Side-chain replacements in a minibinder against HMF1

Target, protein HMF1 from leotiomyceta (possibly a single domain): MSATPVFTKNAAPPAGPYSQAIKTPTTIYCSGQIPCDAEGNLVEGTIQEKTAACIANLKAVLEEAGSGIEKVVKVNAFLTDMANFAAMNEEYAKWFVHKPARSCVAVKQLPKGVDVEIECIALP

Starting binder, 72 residues: SEYLRRVREALFRGDLERFFRLMEPVGQSEALFDALGPKAGKIFSNYMILKQEREKGEDTSETRADLRELLS

Here is the predicted structure of the unmutated complex.
Amino acid sequence: MSATPVFTKNAAPPAGPYSQAIKTPTTIYCSGQIPCDAEGNLVEGTIQEKTAACIANLKAVLEEAGSGIEKVVKVNAFLTDMANFAAMNEEYAKWFVHKPARSCVAVKQLPKGVDVEIECIALP
Amino acid sequence: SEYLRRVREALFRGDLERFFRLMEPVGQSEALFDALGPKAGKIFSNYMILKQEREKGEDTSETRADLRELLS
């Protein structure tokens, strides 16, 4: 019982057979979130709006796990084009004011053809 | 699909033991996940919530109602 799956109706439903997060006694590992709402629809718009949708999903999952955005210690951000880096950062900085460790990379493709995905690791 | 029909039937009959048996492999199989159709993510998520509610002895009525709507 050292790892507990976390599921909430308040975040985008899983797009495959995986948990929204796994909670351990010391650490919460959140699945990457694409810009998708709790109804399962892709969010359209600016990179900032898509970034906000990704992070809103992480926030809902973390809250279900008994944690919060403020307890995030590591973020992985995935873009399909680094030209979007500044726009993503503009929104990102509003949520992660405590500045957790981060990696940001451009990848060839993301699920459902989206242009941003964000995952995180947090304390309980 | 025939799998989705069996899942739906088990839930609507109130046969939760059969429903859980049918849903258990979904966590290990993309094919079974996809066979749940366009609402697969919500069905799977609500199944996991229901399982956790039962393990904790919590009220399952809202989650069971959500599953019935998703599978209707």

The target site is mostly loop: F7 to K9, P13 to Y18, A38 and E39, with P5 and Q20 on strands. The binder meets it with F33 on helix 3, K42, F44, M48, I49 and Q52 on helix 4, and D66 on helix 5. Nothing here is measured; all structures and effects on binding are model predictions. The starting design serves as the current lead.

The first mutant is F33L+N46E+D66Y. Binder F33 rests on target A15, G16 and P17, N46 grazes target K9, and D66 forms a salt bridge with that lysine. The mutant is expected to be a much weaker binder. It has no reliable placement on the target; losing the aromatic ring, the charge pair or both could be responsible.

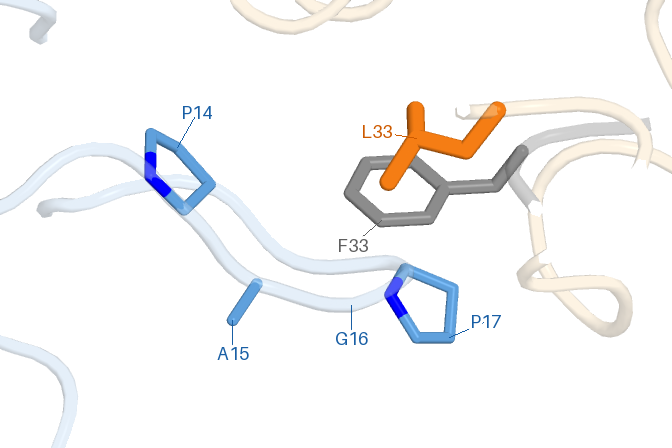
F33L beside target P14 to P17, with the old side chain gray, the new one orange and target residues blue. These views use one predicted model apiece and draw its polar contacts as dashes; the discussion ignores those that don't recur across predictions.

E30D+F33M+D66Q changes binder F33 and D66 again, along with E30, which brushes target P17. The modelled interface deteriorates sharply. No dependable pose emerges, perhaps because methionine lacks a flat ring to lay against the loop and glutamine has no charge for target K9.

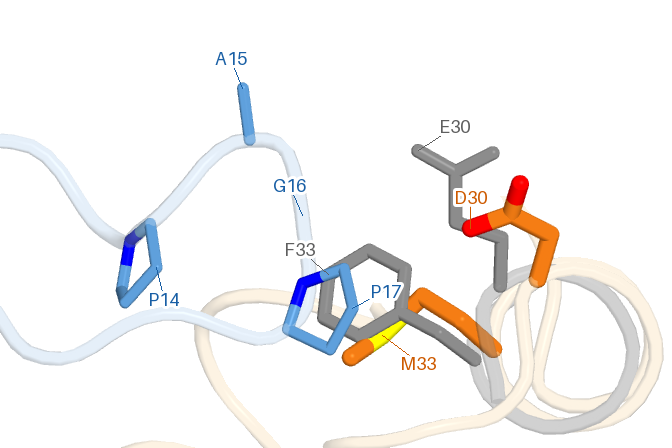
F33M and E30D, laid onto the earlier pose, near target P14 to P17.

In M23L+S29D+I49R, binder M23 has no lasting target contact, S29 skims target P17, and I49 lies against target F7, T8 and K9. This mutant comes out far behind in the prediction. Its position is uncertain, and one suspect is the positive charge placed beside the target's phenyl ring and lysine.

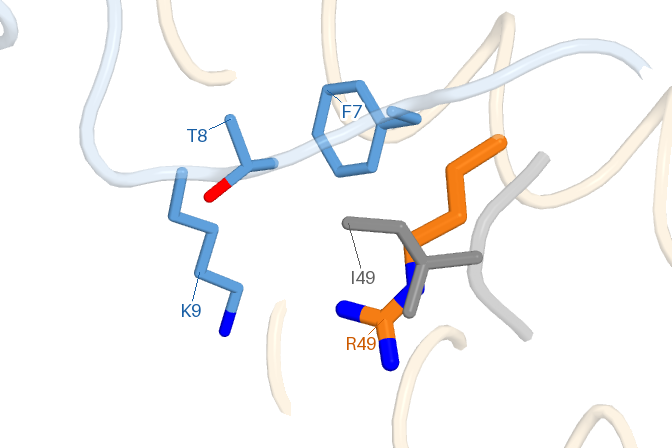
I49R with target F7, T8 and K9.

D66I alone replaces the binder aspartate paired with target K9. It is predicted to bind more weakly, and the model cannot place it with confidence. Isoleucine cannot form a salt bridge, so the charge at 66 probably helps hold the binder in position.

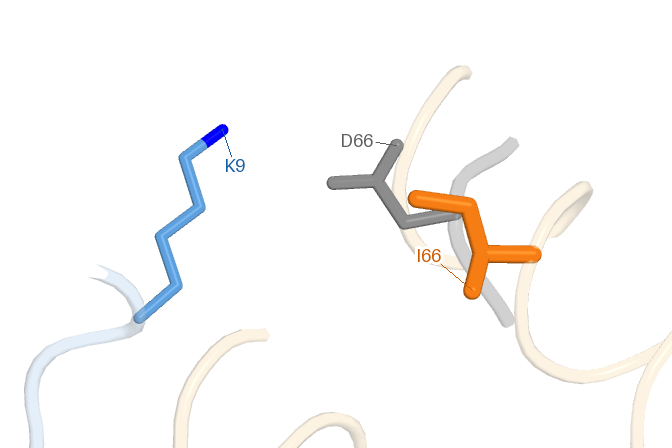
D66I with target K9.

K42I+F44Y+I49T alters helix 4, where K42 lies along target P13 and pairs with target E39, F44 contacts target F7 and P17, and I49 covers target F7 to K9. The combination is computed to be unfavorable. With no trustworthy pose, the lost charge at 42 and the smaller, polar residue at 49 are both plausible causes.

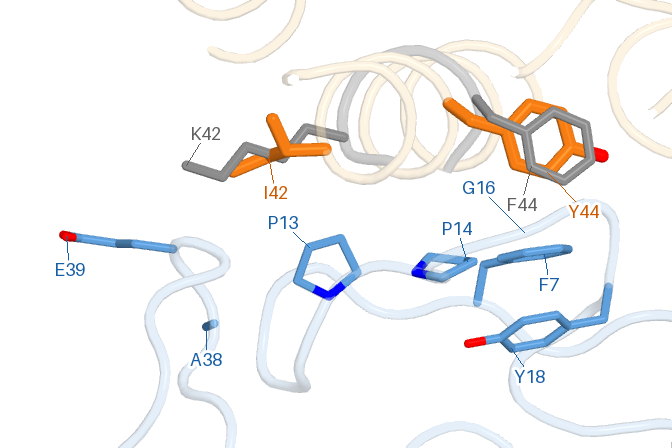
K42I and F44Y among target F7, P13, P14, Y18 and E39.

F44E+I49V+D66G replaces the ring against target F7 and P17, the isoleucine over target F7 to K9, and the acid paired with that lysine. Much weaker binding is predicted. The mutant finds no convincing pose, possibly because it gives up nonpolar packing and a charge pair together.

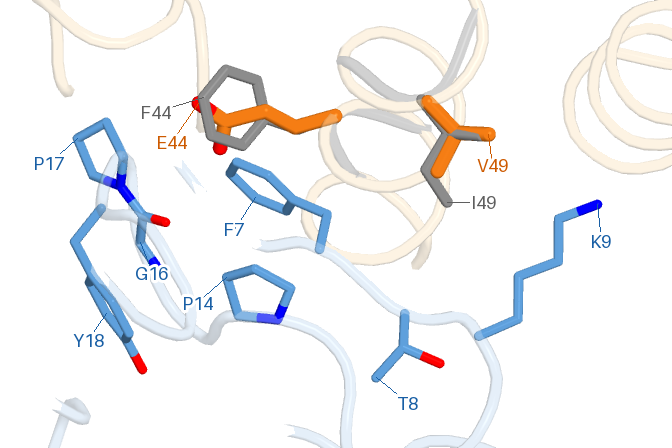
I49V and F44E, laid onto the earlier pose, near target F7 to K9 and P17.

K42R+F44Y+S45L revisits the lysine paired with target E39 and the ring on target F7 and P17, and includes S45, which only skims target F7, T8 and P14. The modelled interface improves, and this mutant becomes the current lead. R42 and Y44 keep their predecessors' contacts, while L45 packs against target F7, T8, K9 and P13; binder M48 loses touch with target P5. Leucine may fill space that serine left open, though no mutant tests it alone.

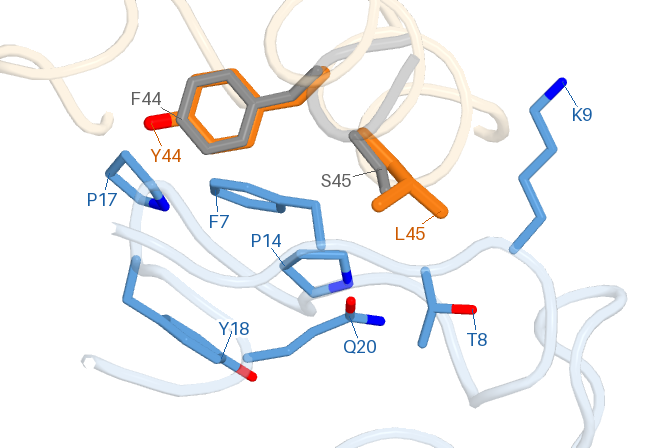
S45L and F44Y amid target F7 to K9, P14, P17, Y18 and Q20.

In V26M+F33Y+R42I, binder V26 grazes target P17, F33 covers target A15 to P17, and R42 pairs with target E39. The mutant is predicted to bind far more weakly. It has no reliable pose, and like the earlier mutant with I42 it lacks that charge pair, although the other replacements may also contribute.

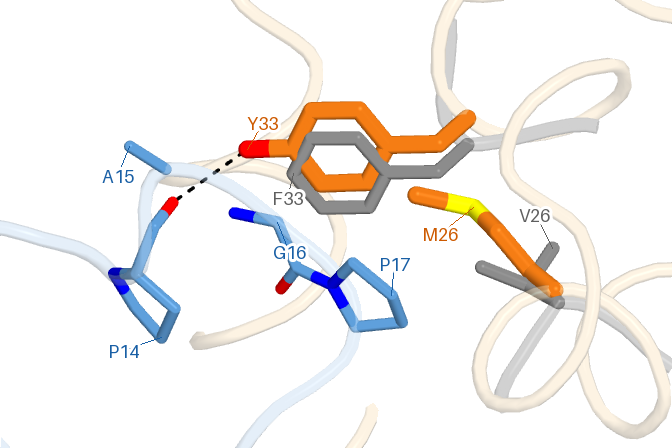
F33Y and V26M near target P14 to P17.

G27R replaces a helix 2 glycine that just reaches target P17. It comes out far ahead in the prediction and is carried forward as the current lead. R27 still only brushes that proline, so contacts do not explain the gain. Arginine favors a helix more than glycine does and may steady the binder.

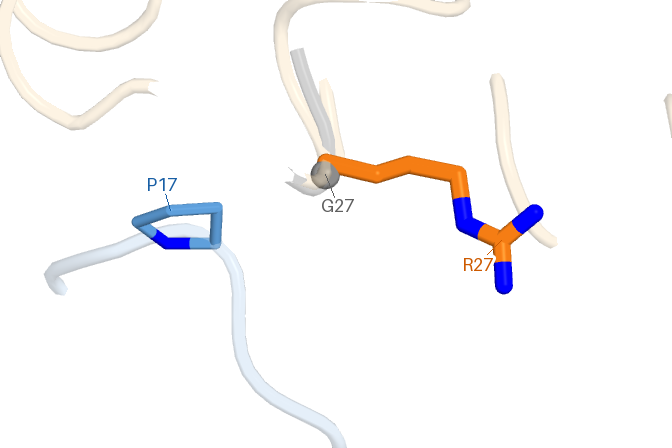
G27R with target P17.

S29F+F33M+G41M changes binder S29, at the edge of target P17, F33, on target A15 to P17, and G41, which skims target P13 and P14. The set is computed to be strongly unfavorable. No credible pose results; added bulk at 29 or 41 could crowd the loop, and the ring at 33 is gone.

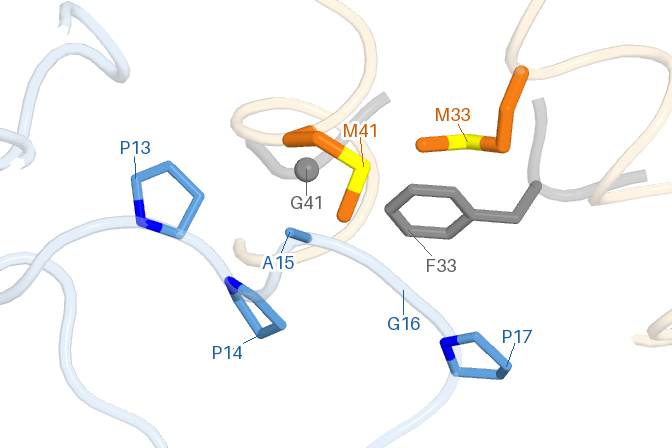
G41M and F33M along target P13 to P17.

L45T+I49A+D66G involves the leucine now on target F7, T8, P13 and P14, the isoleucine on target F7 and K9, and the aspartate paired with target K9. A much weaker binder is expected. The model cannot dock it reliably, which fits the loss of hydrophobic bulk and charge around one stretch of loop.

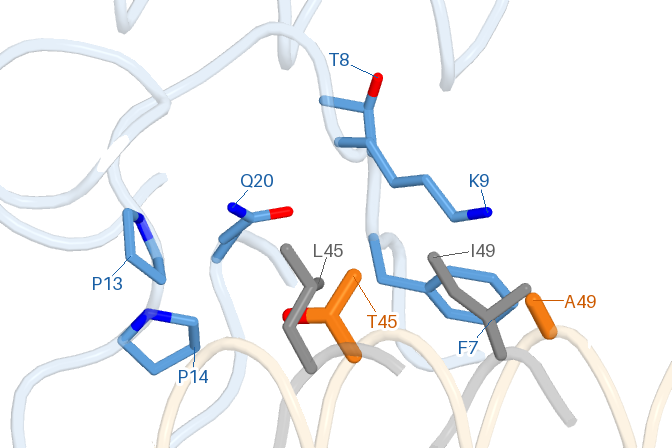
L45T and I49A with target F7 to K9, P13, P14 and Q20.

T63E replaces a helix 5 threonine in slight contact with target K9. Predicted binding is essentially unchanged, and the current lead stays. E63 forms a salt bridge with the lysine, but binder N46 loses the hydrogen bond it has been making there, so the two effects may cancel.

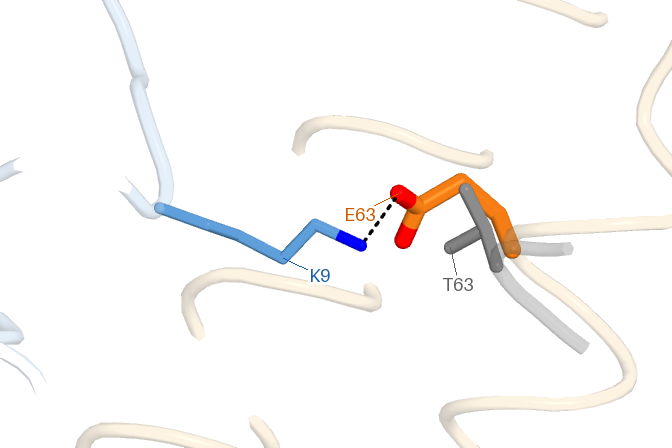
T63E with target K9.

In G41Q+Y44R+I49Q, binder G41 sits by target P13 and P14, Y44 on target F7 and P17, and I49 on target F7 and K9. The modelled interface deteriorates badly. No pose is dependable, possibly because long polar side chains now face largely nonpolar surfaces.

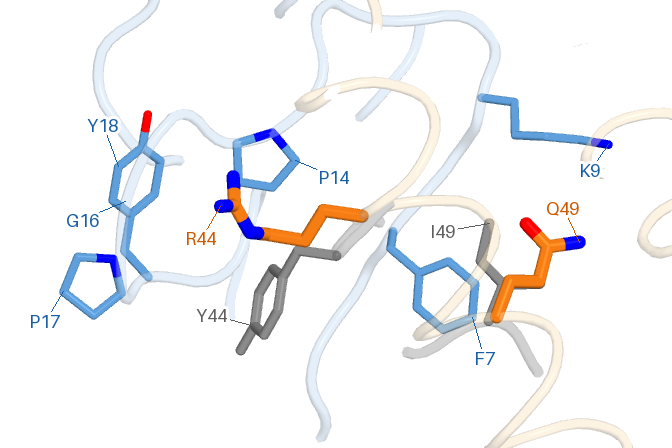
Y44R and I49Q near target F7, K9, P14, P17 and Y18.

F20V+Q28H+T63E replaces two helix 2 residues without steady target contacts, plus the threonine beside target K9. This mutant is expected to be a stronger binder and becomes the current lead. E63 pairs with target K9, as does the unchanged binder E62, while V20 and H28 still make no lasting contact. Since T63E alone was neutral, the helix 2 replacements probably contribute indirectly, perhaps by adjusting how the helices sit.

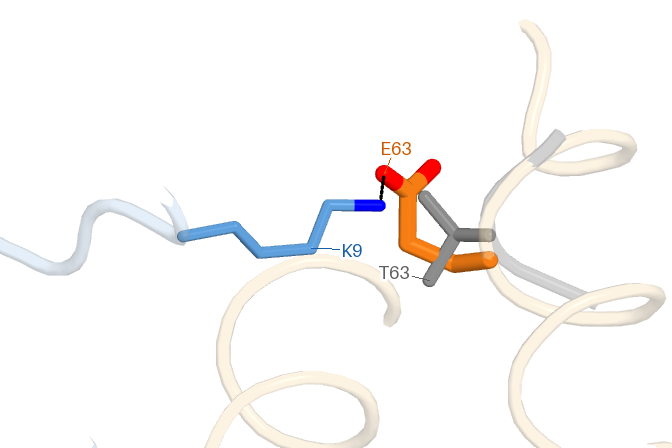
T63E in this mutant, with target K9.

G41V adds a branched side chain where the binder's glycine skims target P13 and P14. It falls far behind in the prediction, with no reliable placement. Together with the mutants carrying methionine or glutamine here, this suggests that helix 4 passes too close to the loop to allow a bulky side chain.

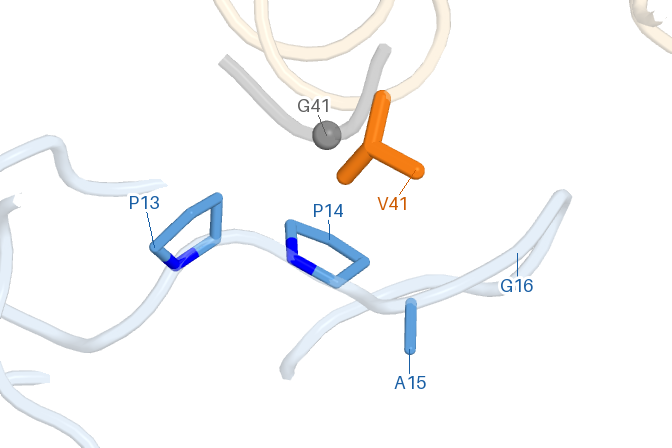
G41V beside target P13 to G16.

I49R, now on its own, replaces the binder isoleucine against target F7 and K9. It is predicted to bind much more weakly. The binder shifts, and R49 makes no steady target contact. Every mutant with a smaller or more polar residue here also fared worse, suggesting that this spot needs a full-sized hydrophobic side chain.

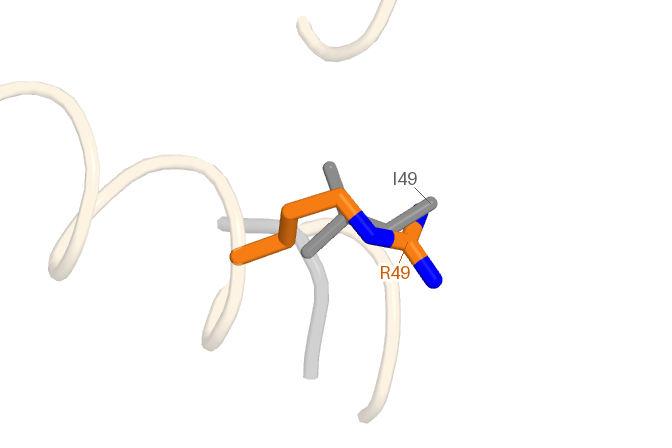
I49R, with the old binder laid onto the new pose and no target residue near enough to draw.

The best design overall carries F20V+G27R+Q28H+K42R+F44Y+S45L+T63E. Its modelled interface is confident, and it is predicted to bind far more tightly than the start.

Final binder: SEYLRRVREALFRGDLERFVRLMEPVRHSEALFDALGPKAGRIYLNYMILKQEREKGEDTSEERADLRELLS

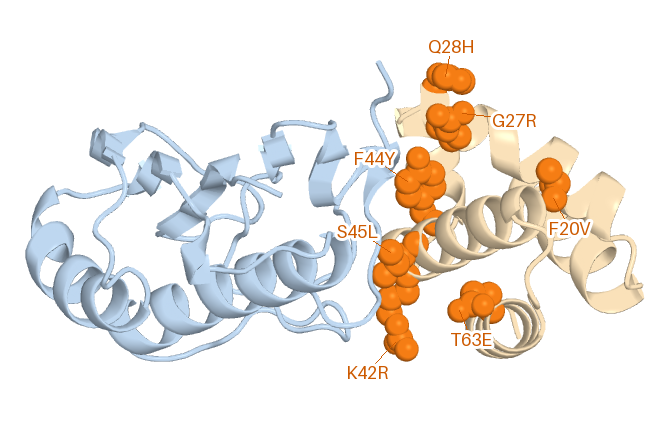
The final complex, target pale blue and binder pale orange, with side chains that differ from the start as orange spheres.

For this target, the predictions favor hydrophobic cover around target F7 from binder L45, M48 and I49, and aromatic rings at binder 33 and 44 against the loop around target P17, although neither ring was tested alone. They favor acidic side chains around target K9, with D66 the best supported, joined by E62, E63 and a hydrogen bond from N46. A long basic residue at binder 42 suits target P13 and E39, though the final model shows packing there without the salt bridge, and binder Q52 hydrogen-bonds to the backbone of target P5. At the margin, arginine is preferred to glycine at binder 27. The predictions argue against bulk at binder 41, charged or smaller residues at 49, and removing the acid at 66.